# Fitting a nanobody to a helical surface of a DUF3284 protein

A surface that mixes greasy and charged side chains poses a chemical problem: a binder must cover the hydrocarbon without stranding the charges beside it. The DUF3284 domain-containing protein from Jeotgalibaca ciconiae offered such a site, mostly helical, with leucines lying among lysines, arginine and glutamates.

Target sequence: MVVEFKQTVRVPVAHLYKVLIQSAAYDIQQHSSQEIDDTELKGITYEKSFNQSASAEITITDQIANRSYGFQTVTPKRTFHTLYQLEEMNDKCRVVYQEELTSERKIQQINDLVMSWFMQRSKKKRLSLLFHAIEKEYQEQ

Starting nanobody: EVQLVESGGGVVQPGGSLRLSCVASRIDDEDFIIAWYRQTPGNQRDWLATIYWGDIINYADSVKGRFTVSRDNAKNTVYLQMNSLRPEDTALYYCRDYISDYWGQGTLVTVSS

Predicted structure:
Amino acid sequence: MVVEFKQTVRVPVAHLYKVLIQSAAYDIQQHSSQEIDDTELKGITYEKSFNQSASAEITITDQIANRSYGFQTVTPKRTFHTLYQLEEMNDKCRVVYQEELTSERKIQQINDLVMSWFMQRSKKKRLSLLFHAIEKEYQEQ
Amino acid sequence: EVQLVESGGGVVQPGGSLRLSCVASRIDDEDFIIAWYRQTPGNQRDWLATIYWGDIINYADSVKGRFTVSRDNAKNTVYLQMNSLRPEDTALYYCRDYISDYWGQGTLVTVSS
């Protein structure tokens, strides 16, 4: 199953890419002791705990300056592939966000479809709010 | 309805440190994207830093390395730790929620000998 979200963000592509990469670097630093070069995140793998019984393994899978950033998230039940693709449009950035959910739990596929549909709506709203906040921050600089 | 309350301002000598707090409340929502600004008389507000969801933080070049933003979700509080303060940092400091576009009342920081 694929979630796809497209939005034009009123910031230069380099700015949005920088925000995404700084976010990735910070997350790696908070959950590991790895030394980090913001230009060479691809291949870094780290573990992130959400609570006592919930954790995920994150691997940075895509990083092309001002063009793409992506990662894989592995939980006990599911694997997620997340990809941001960026395209310069004059002084704006076209963002294509894709998230692919893979499940090996066959008996739960119907419930997964309903839950995934609800999560897609909520995630689209949160992404839109995030991008508008990034626009607001940029305009205030 | 959103309320933002800054605190922790005061008088400090050059080279000193202060920690400002922004307590954010929303009746039924805890998700804030908080930015810190400062303003001197006769000037527009200057953006300093923004903390996004997941503790993603962006800093203005003028304060990077001296100021640090952090969050305590249990207290719905965002902090601005200001180190190596200079007279030029004297200003009224505000927090702003980018989701609601509400501003706090401001807290005064004075850096003076």

All structures and effects were computed by comparing predicted interfaces, and none was measured. Substitutions refer to the nanobody, numbered sequentially rather than by an antibody scheme. Each step was compared with the current lead, initially the starting design.

## Step 1: p.Gly54Leu and p.Ile56Ala

In CDR2, Gly54 grazed the target's Tyr26, and Ile56 rested against its Ser23. The pair of substitutions was predicted to weaken binding. The model could not place this variant reliably, leaving no contacts to explain the loss.

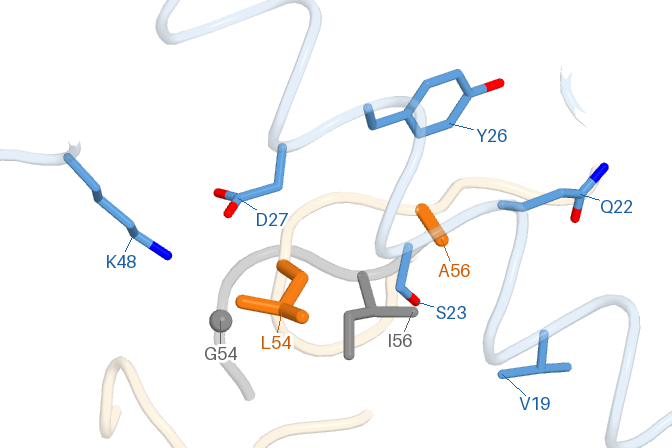
The p.Gly54Leu and p.Ile56Ala sites near target Ser23 and Tyr26, with old side chains gray, new ones orange and target residues blue. Only one of the repeated predictions is pictured each time, with dashes for its possible hydrogen bonds; the text counts only contacts that most of the models share.

## Step 2: p.Ile56His and p.Ile57Tyr

Ile56 lay against the target's Ser23, while Ile57 brushed its Gln22. The predicted effect was negative. Again the binding geometry was too uncertain to suggest a cause.

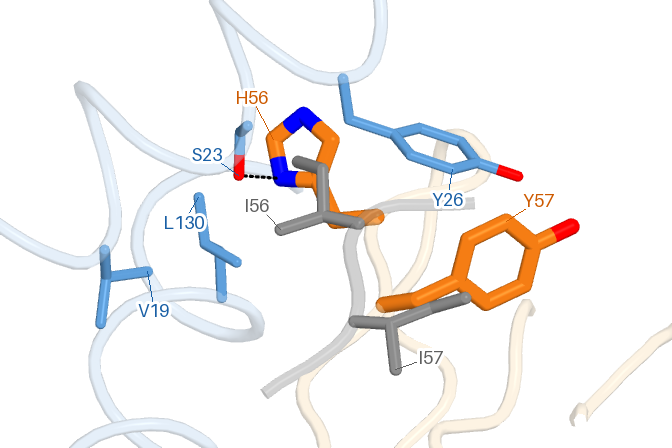
The p.Ile56His and p.Ile57Tyr sites near target Val19, Ser23 and Tyr26.

## Step 3: p.Asp31Ser and p.Trp53Phe

Asp31 in CDR1 formed a salt bridge with the target's Arg126; Trp53 in CDR2 covered Arg126, Leu129 and Leu130. The variant was more likely to bind, by the model, and became the current lead. Phe53 covered the same residues with a smaller ring, but Ser31 hardly reached Arg126, and some packing elsewhere disappeared. These contacts did not explain the gain.

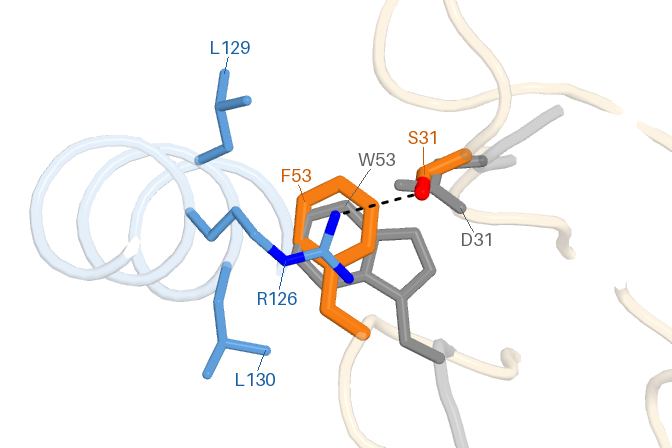
The p.Asp31Ser and p.Trp53Phe sites with target Arg126, Leu129 and Leu130.

## Step 4: p.Tyr98Arg

Tyr98 in CDR3 leaned on the target's Ala133 and Glu137, with a backbone hydrogen bond to Lys136. The substitution was predicted to strengthen binding greatly and was carried forward. Arg98 kept that bond and formed salt bridges with Glu137 and Glu140. Pairing its guanidinium group with two carboxylates probably outweighed repulsion from Lys136.

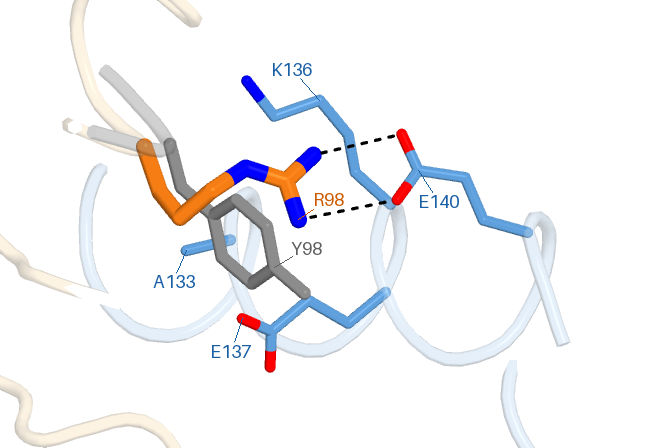
The p.Tyr98Arg site with target Lys136, Glu137 and Glu140.

## Step 5: p.Thr50Tyr

Thr50 in CDR2 both touched and hydrogen-bonded to the target's Glu137. The predicted effect was strongly negative. Tyr50 stayed in contact, but it and the nanobody's Tyr52 no longer hydrogen-bonded to Glu137. Although framework Tyr37 supplied a new bond, the bulky ring may have disrupted a close polar fit.

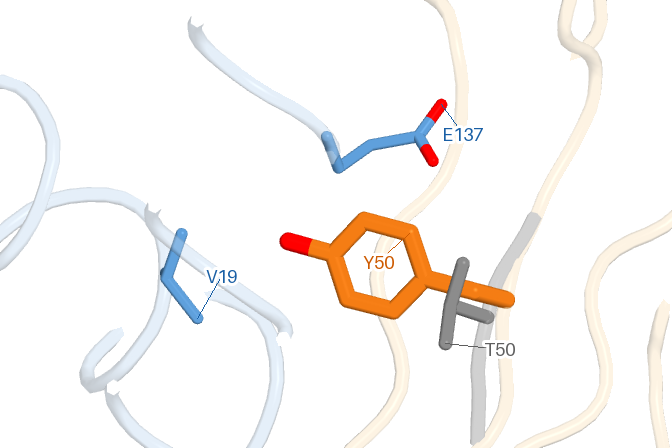
The p.Thr50Tyr site with target Val19 and Glu137.

## Step 6: p.Gly54Glu and p.Ile57Arg

Gly54 had no consistent partner; Ile57 lay against the target's Tyr26 and made a backbone hydrogen bond to Ser23. The substitutions were expected to help, and both entered the current lead. Glu54 formed salt bridges with the target's Lys123 and Arg126 and touched Leu130. Arg57 retained the backbone bond and added a hydrogen bond to Gln30. Either new set of polar contacts could have contributed.

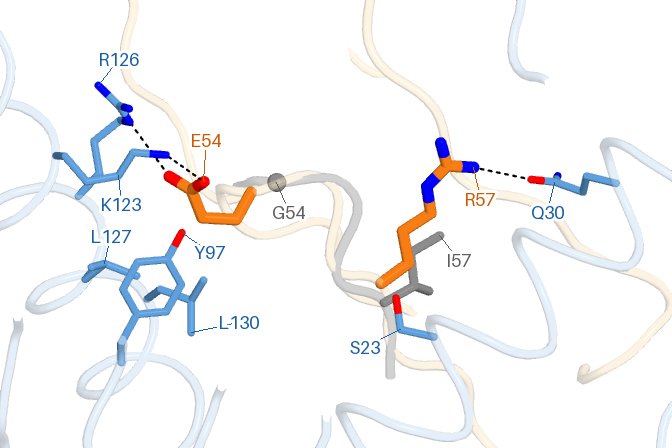
The p.Gly54Glu and p.Ile57Arg sites with target Ser23, Gln30, Lys123 and Arg126.

## Step 7: p.Arg98Asn and p.Ile99Ala

Arg98 bridged the target's Glu137 and Glu140, and Ile99 sat against its Leu129. This variant was less likely to bind, by the model. Neutral Asn98 only skimmed the surface, and Ala99 had no lasting contact. Lost charge pairing and lost hydrophobic cover were both plausible causes.

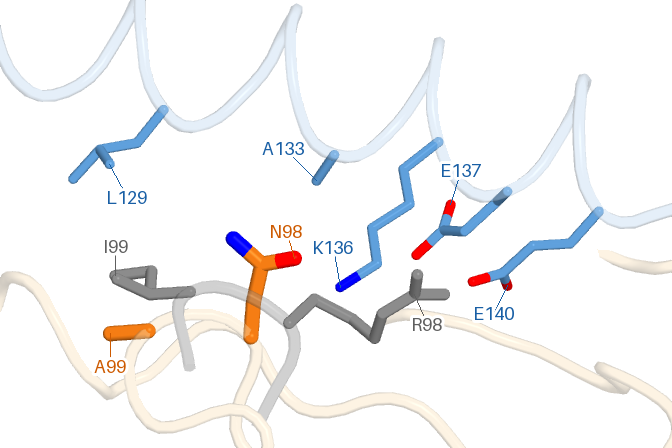
The p.Arg98Asn and p.Ile99Ala sites with target Leu129, Glu137 and Glu140.

## Step 8: p.Glu54Gly and p.Arg98Tyr

Glu54 paired with the target's Lys123 and Arg126, and Arg98 with its two glutamates. Restoring the starting residues was expected to hurt considerably. Gly54 made no stable contact, while Tyr98 packed along the helix and hydrogen-bonded to Glu137. That apparently could not replace the salt bridges lost at both positions.

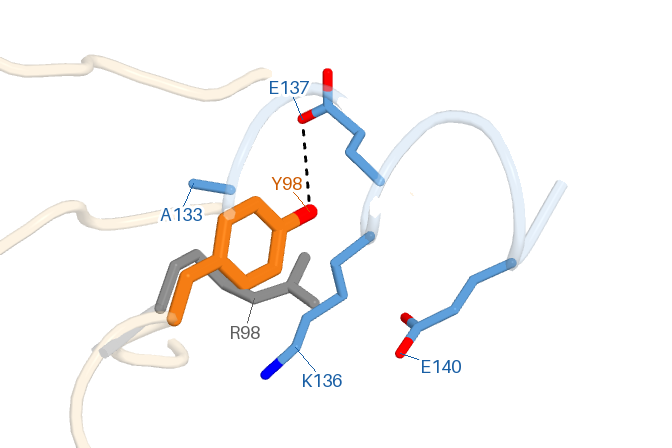
The p.Arg98Tyr site with target Ala133, Lys136, Glu137 and Glu140.

## Step 9: p.Arg57Ala and p.Arg98Glu

Arg57 hydrogen-bonded to the target's Ser23 and Gln30; Arg98 engaged Glu137 and Glu140. Binding was predicted to weaken sharply. Ala57 kept only the backbone bond to Ser23. Glu98 placed a negative charge beside both glutamates, and this repulsion was the likelier cause, though it was not tested alone.

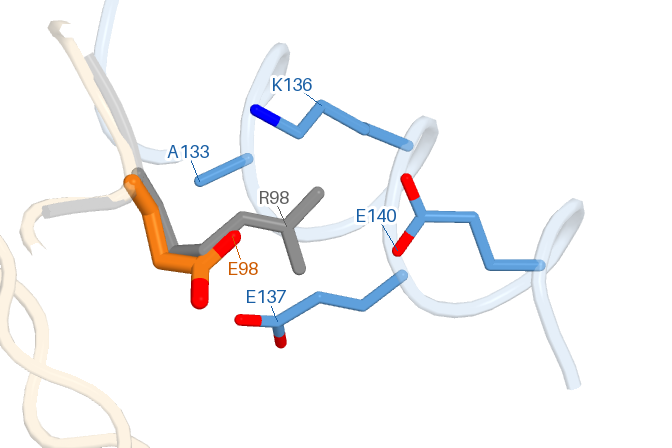
The p.Arg98Glu site with target Lys136, Glu137 and Glu140.

## Step 10: p.Tyr52Thr and p.Asp101Glu

Tyr52 in CDR2 spanned the target's Leu130, Ala133, Ile134 and Glu137, hydrogen-bonding to the last. Asp101 in CDR3 paired with Lys136. The predicted effect was large and negative. Thr52 reached only Leu130, Glu101 lost the salt bridge despite keeping the charge, and the nanobody shifted. Side-chain size may have mattered at both positions.

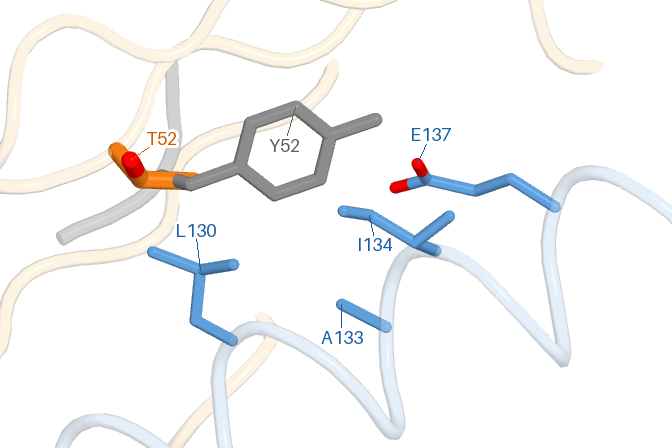
The p.Tyr52Thr site with target Leu130, Ala133, Ile134 and Glu137.

## Step 11: p.Phe53Gln and p.Arg57Tyr

Phe53 covered the target's Arg126 and Leu129, while Arg57 bonded to Ser23 and Gln30. The predicted effect was about neutral, so the current lead stayed. Gln53 touched Leu130, and neighbouring Glu54 lost its salt bridges. Tyr57 kept the backbone bond, packed against the target's Ser23 and Tyr26, and hydrogen-bonded to Asp27. Gains and losses may have cancelled.

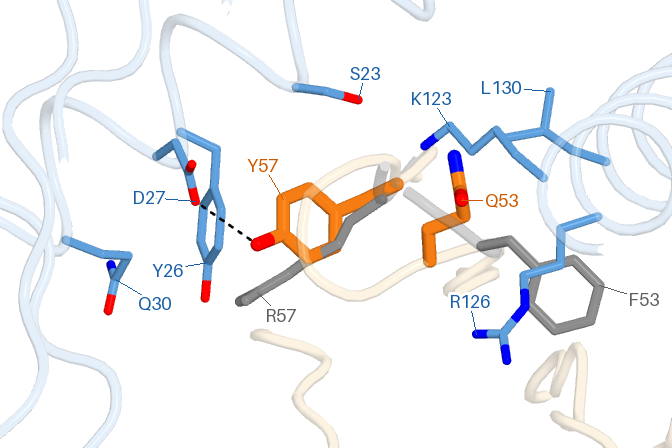
The p.Phe53Gln and p.Arg57Tyr sites with target Tyr26, Asp27, Arg126 and Leu130.

## Step 12: p.Arg57Ser

Arg57 reached the target's Gln30 in addition to its backbone bond with Ser23. Shortening it left predicted binding essentially unchanged, and arginine was retained. Ser57 preserved only the backbone bond. The Gln30 contact therefore seemed dispensable, hinting that Glu54 had contributed more in step 6.

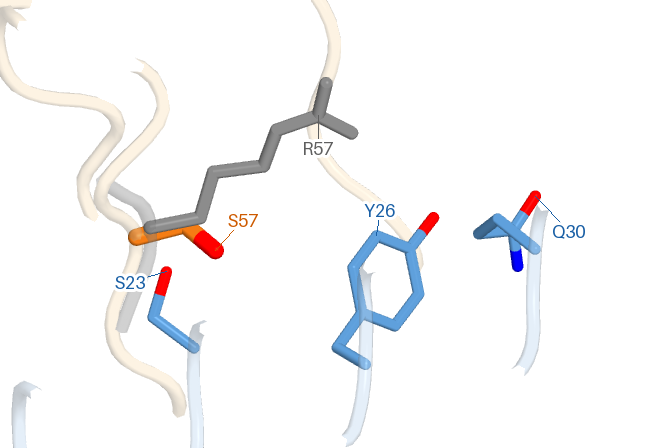
The p.Arg57Ser site with target Ser23, Tyr26 and Gln30.

## Step 13: p.Tyr52Asn and p.Asp55Tyr

Tyr52 stretched from the target's Leu130 to Glu137; Asp55 in CDR2 paired with Lys48, close to the like-charged Asp27. The variant was much less likely to bind, by the model. Asn52 touched only Leu130, and Tyr55 traded the salt bridge for a backbone bond to Ser23. Losing the ring at 52 plausibly contributed, as in step 10.

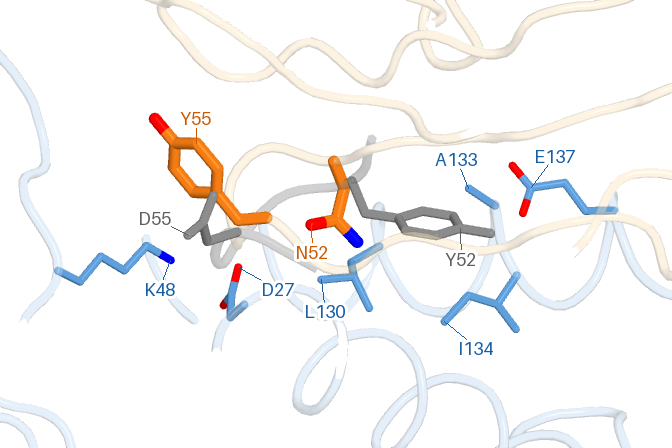
The p.Tyr52Asn and p.Asp55Tyr sites with target Lys48, Leu130 and Glu137.

## Step 14: p.Arg98Lys

Arg98 held the target's Glu137 and Glu140, plus the backbone bond to Lys136. This conservative substitution was expected to hurt. Lys98 kept only the Glu140 salt bridge. Positive charge alone seemed insufficient, perhaps because lysine's compact amino group spans two carboxylates less readily than guanidinium.

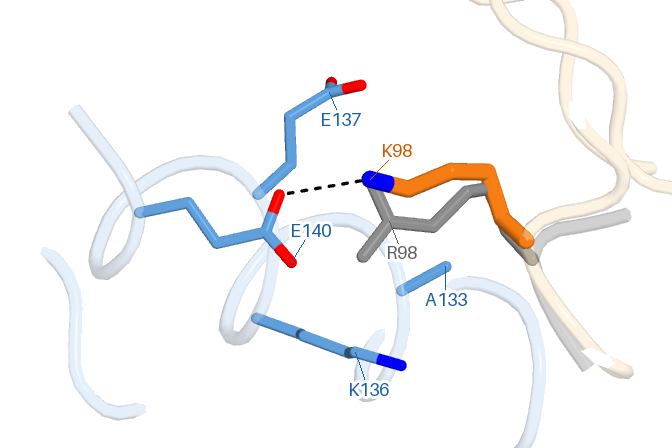
The p.Arg98Lys site with target Lys136, Glu137 and Glu140.

## Step 15: p.Tyr52His and p.Phe53Asp

Tyr52 and Phe53 together covered the target's hydrophobic Leu129, Leu130, Ala133 and Ile134. Replacing them was predicted to weaken binding substantially. His52 preserved most contacts, including the Glu137 hydrogen bond, but Asp53 made only glancing ones, and Arg98 lost its bridge to Glu137. A carboxylate beside leucines was probably costly, although the smaller ring at 52 may have shared the blame.

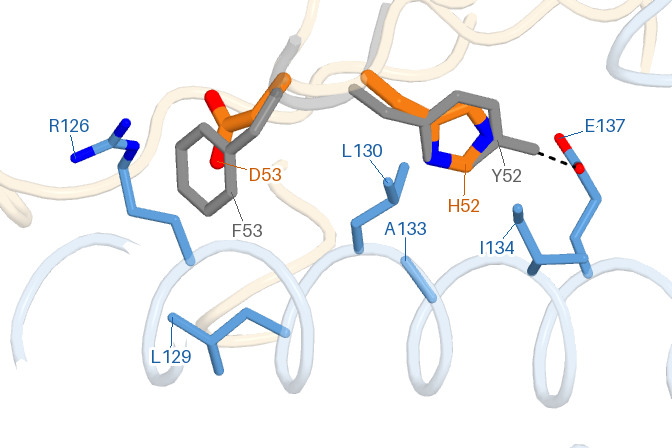
The p.Tyr52His and p.Phe53Asp sites with target Arg126, Leu129, Leu130 and Glu137.

## Step 16: p.Ile33Pro and p.Asp55Ser

Ile33 in CDR1 contacted the target's Leu129 and Ala133, and Asp55 paired with its Lys48. The predicted effect was negative. Pro33 touched only Ala133, while Ser55 reduced the salt bridge to a hydrogen bond. These losses apparently outweighed any relief from repulsion with the target's Asp27.

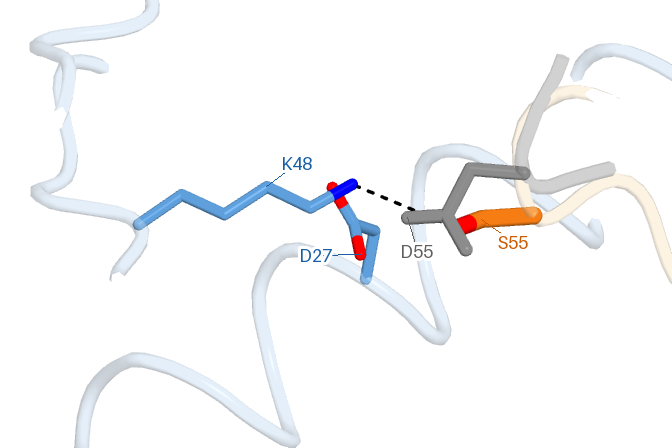
The p.Asp55Ser site with target Asp27 and Lys48.

## The final design and what the target favored

The best design came from step 6 and carried p.Asp31Ser, p.Trp53Phe, p.Gly54Glu, p.Ile57Arg and p.Tyr98Arg. Its interface was confidently modelled, and it was predicted to bind far better than the start.

Final nanobody: EVQLVESGGGVVQPGGSLRLSCVASRIDDESFIIAWYRQTPGNQRDWLATIYFEDIRNYADSVKGRFTVSRDNAKNTVYLQMNSLRPEDTALYYCRDRISDYWGQGTLVTVSS

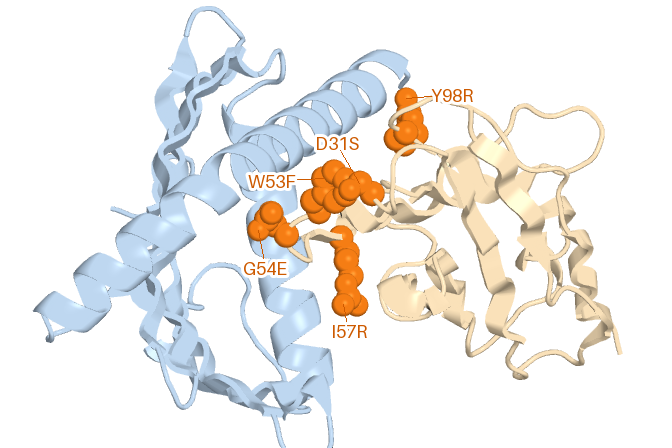
The final complex, with the target pale blue, the nanobody pale orange and side chains differing from the start shown as orange spheres.

The predictions favored hydrophobic cover flanked by matched charges. The clearest preference was for arginine at nanobody position 98, facing the target's Glu137 and Glu140, with small, polar Thr50 also bonding to Glu137. Tyr52, Phe53, Ile33 and Ile99 covered the target's nonpolar patch from Leu129 to Ile134. Acidic residues at 54, 55 and 101 met its Lys123 and Arg126, Lys48, and Lys136, respectively. Evidence for these hydrophobic and acidic positions came only from paired substitutions. Position 57 was tolerant, bonding through its backbone.

The predictions argued against tyrosine at 50 and lysine or tyrosine at 98. Less directly, they disfavored acids at 53 or 98 and smaller side chains at 52.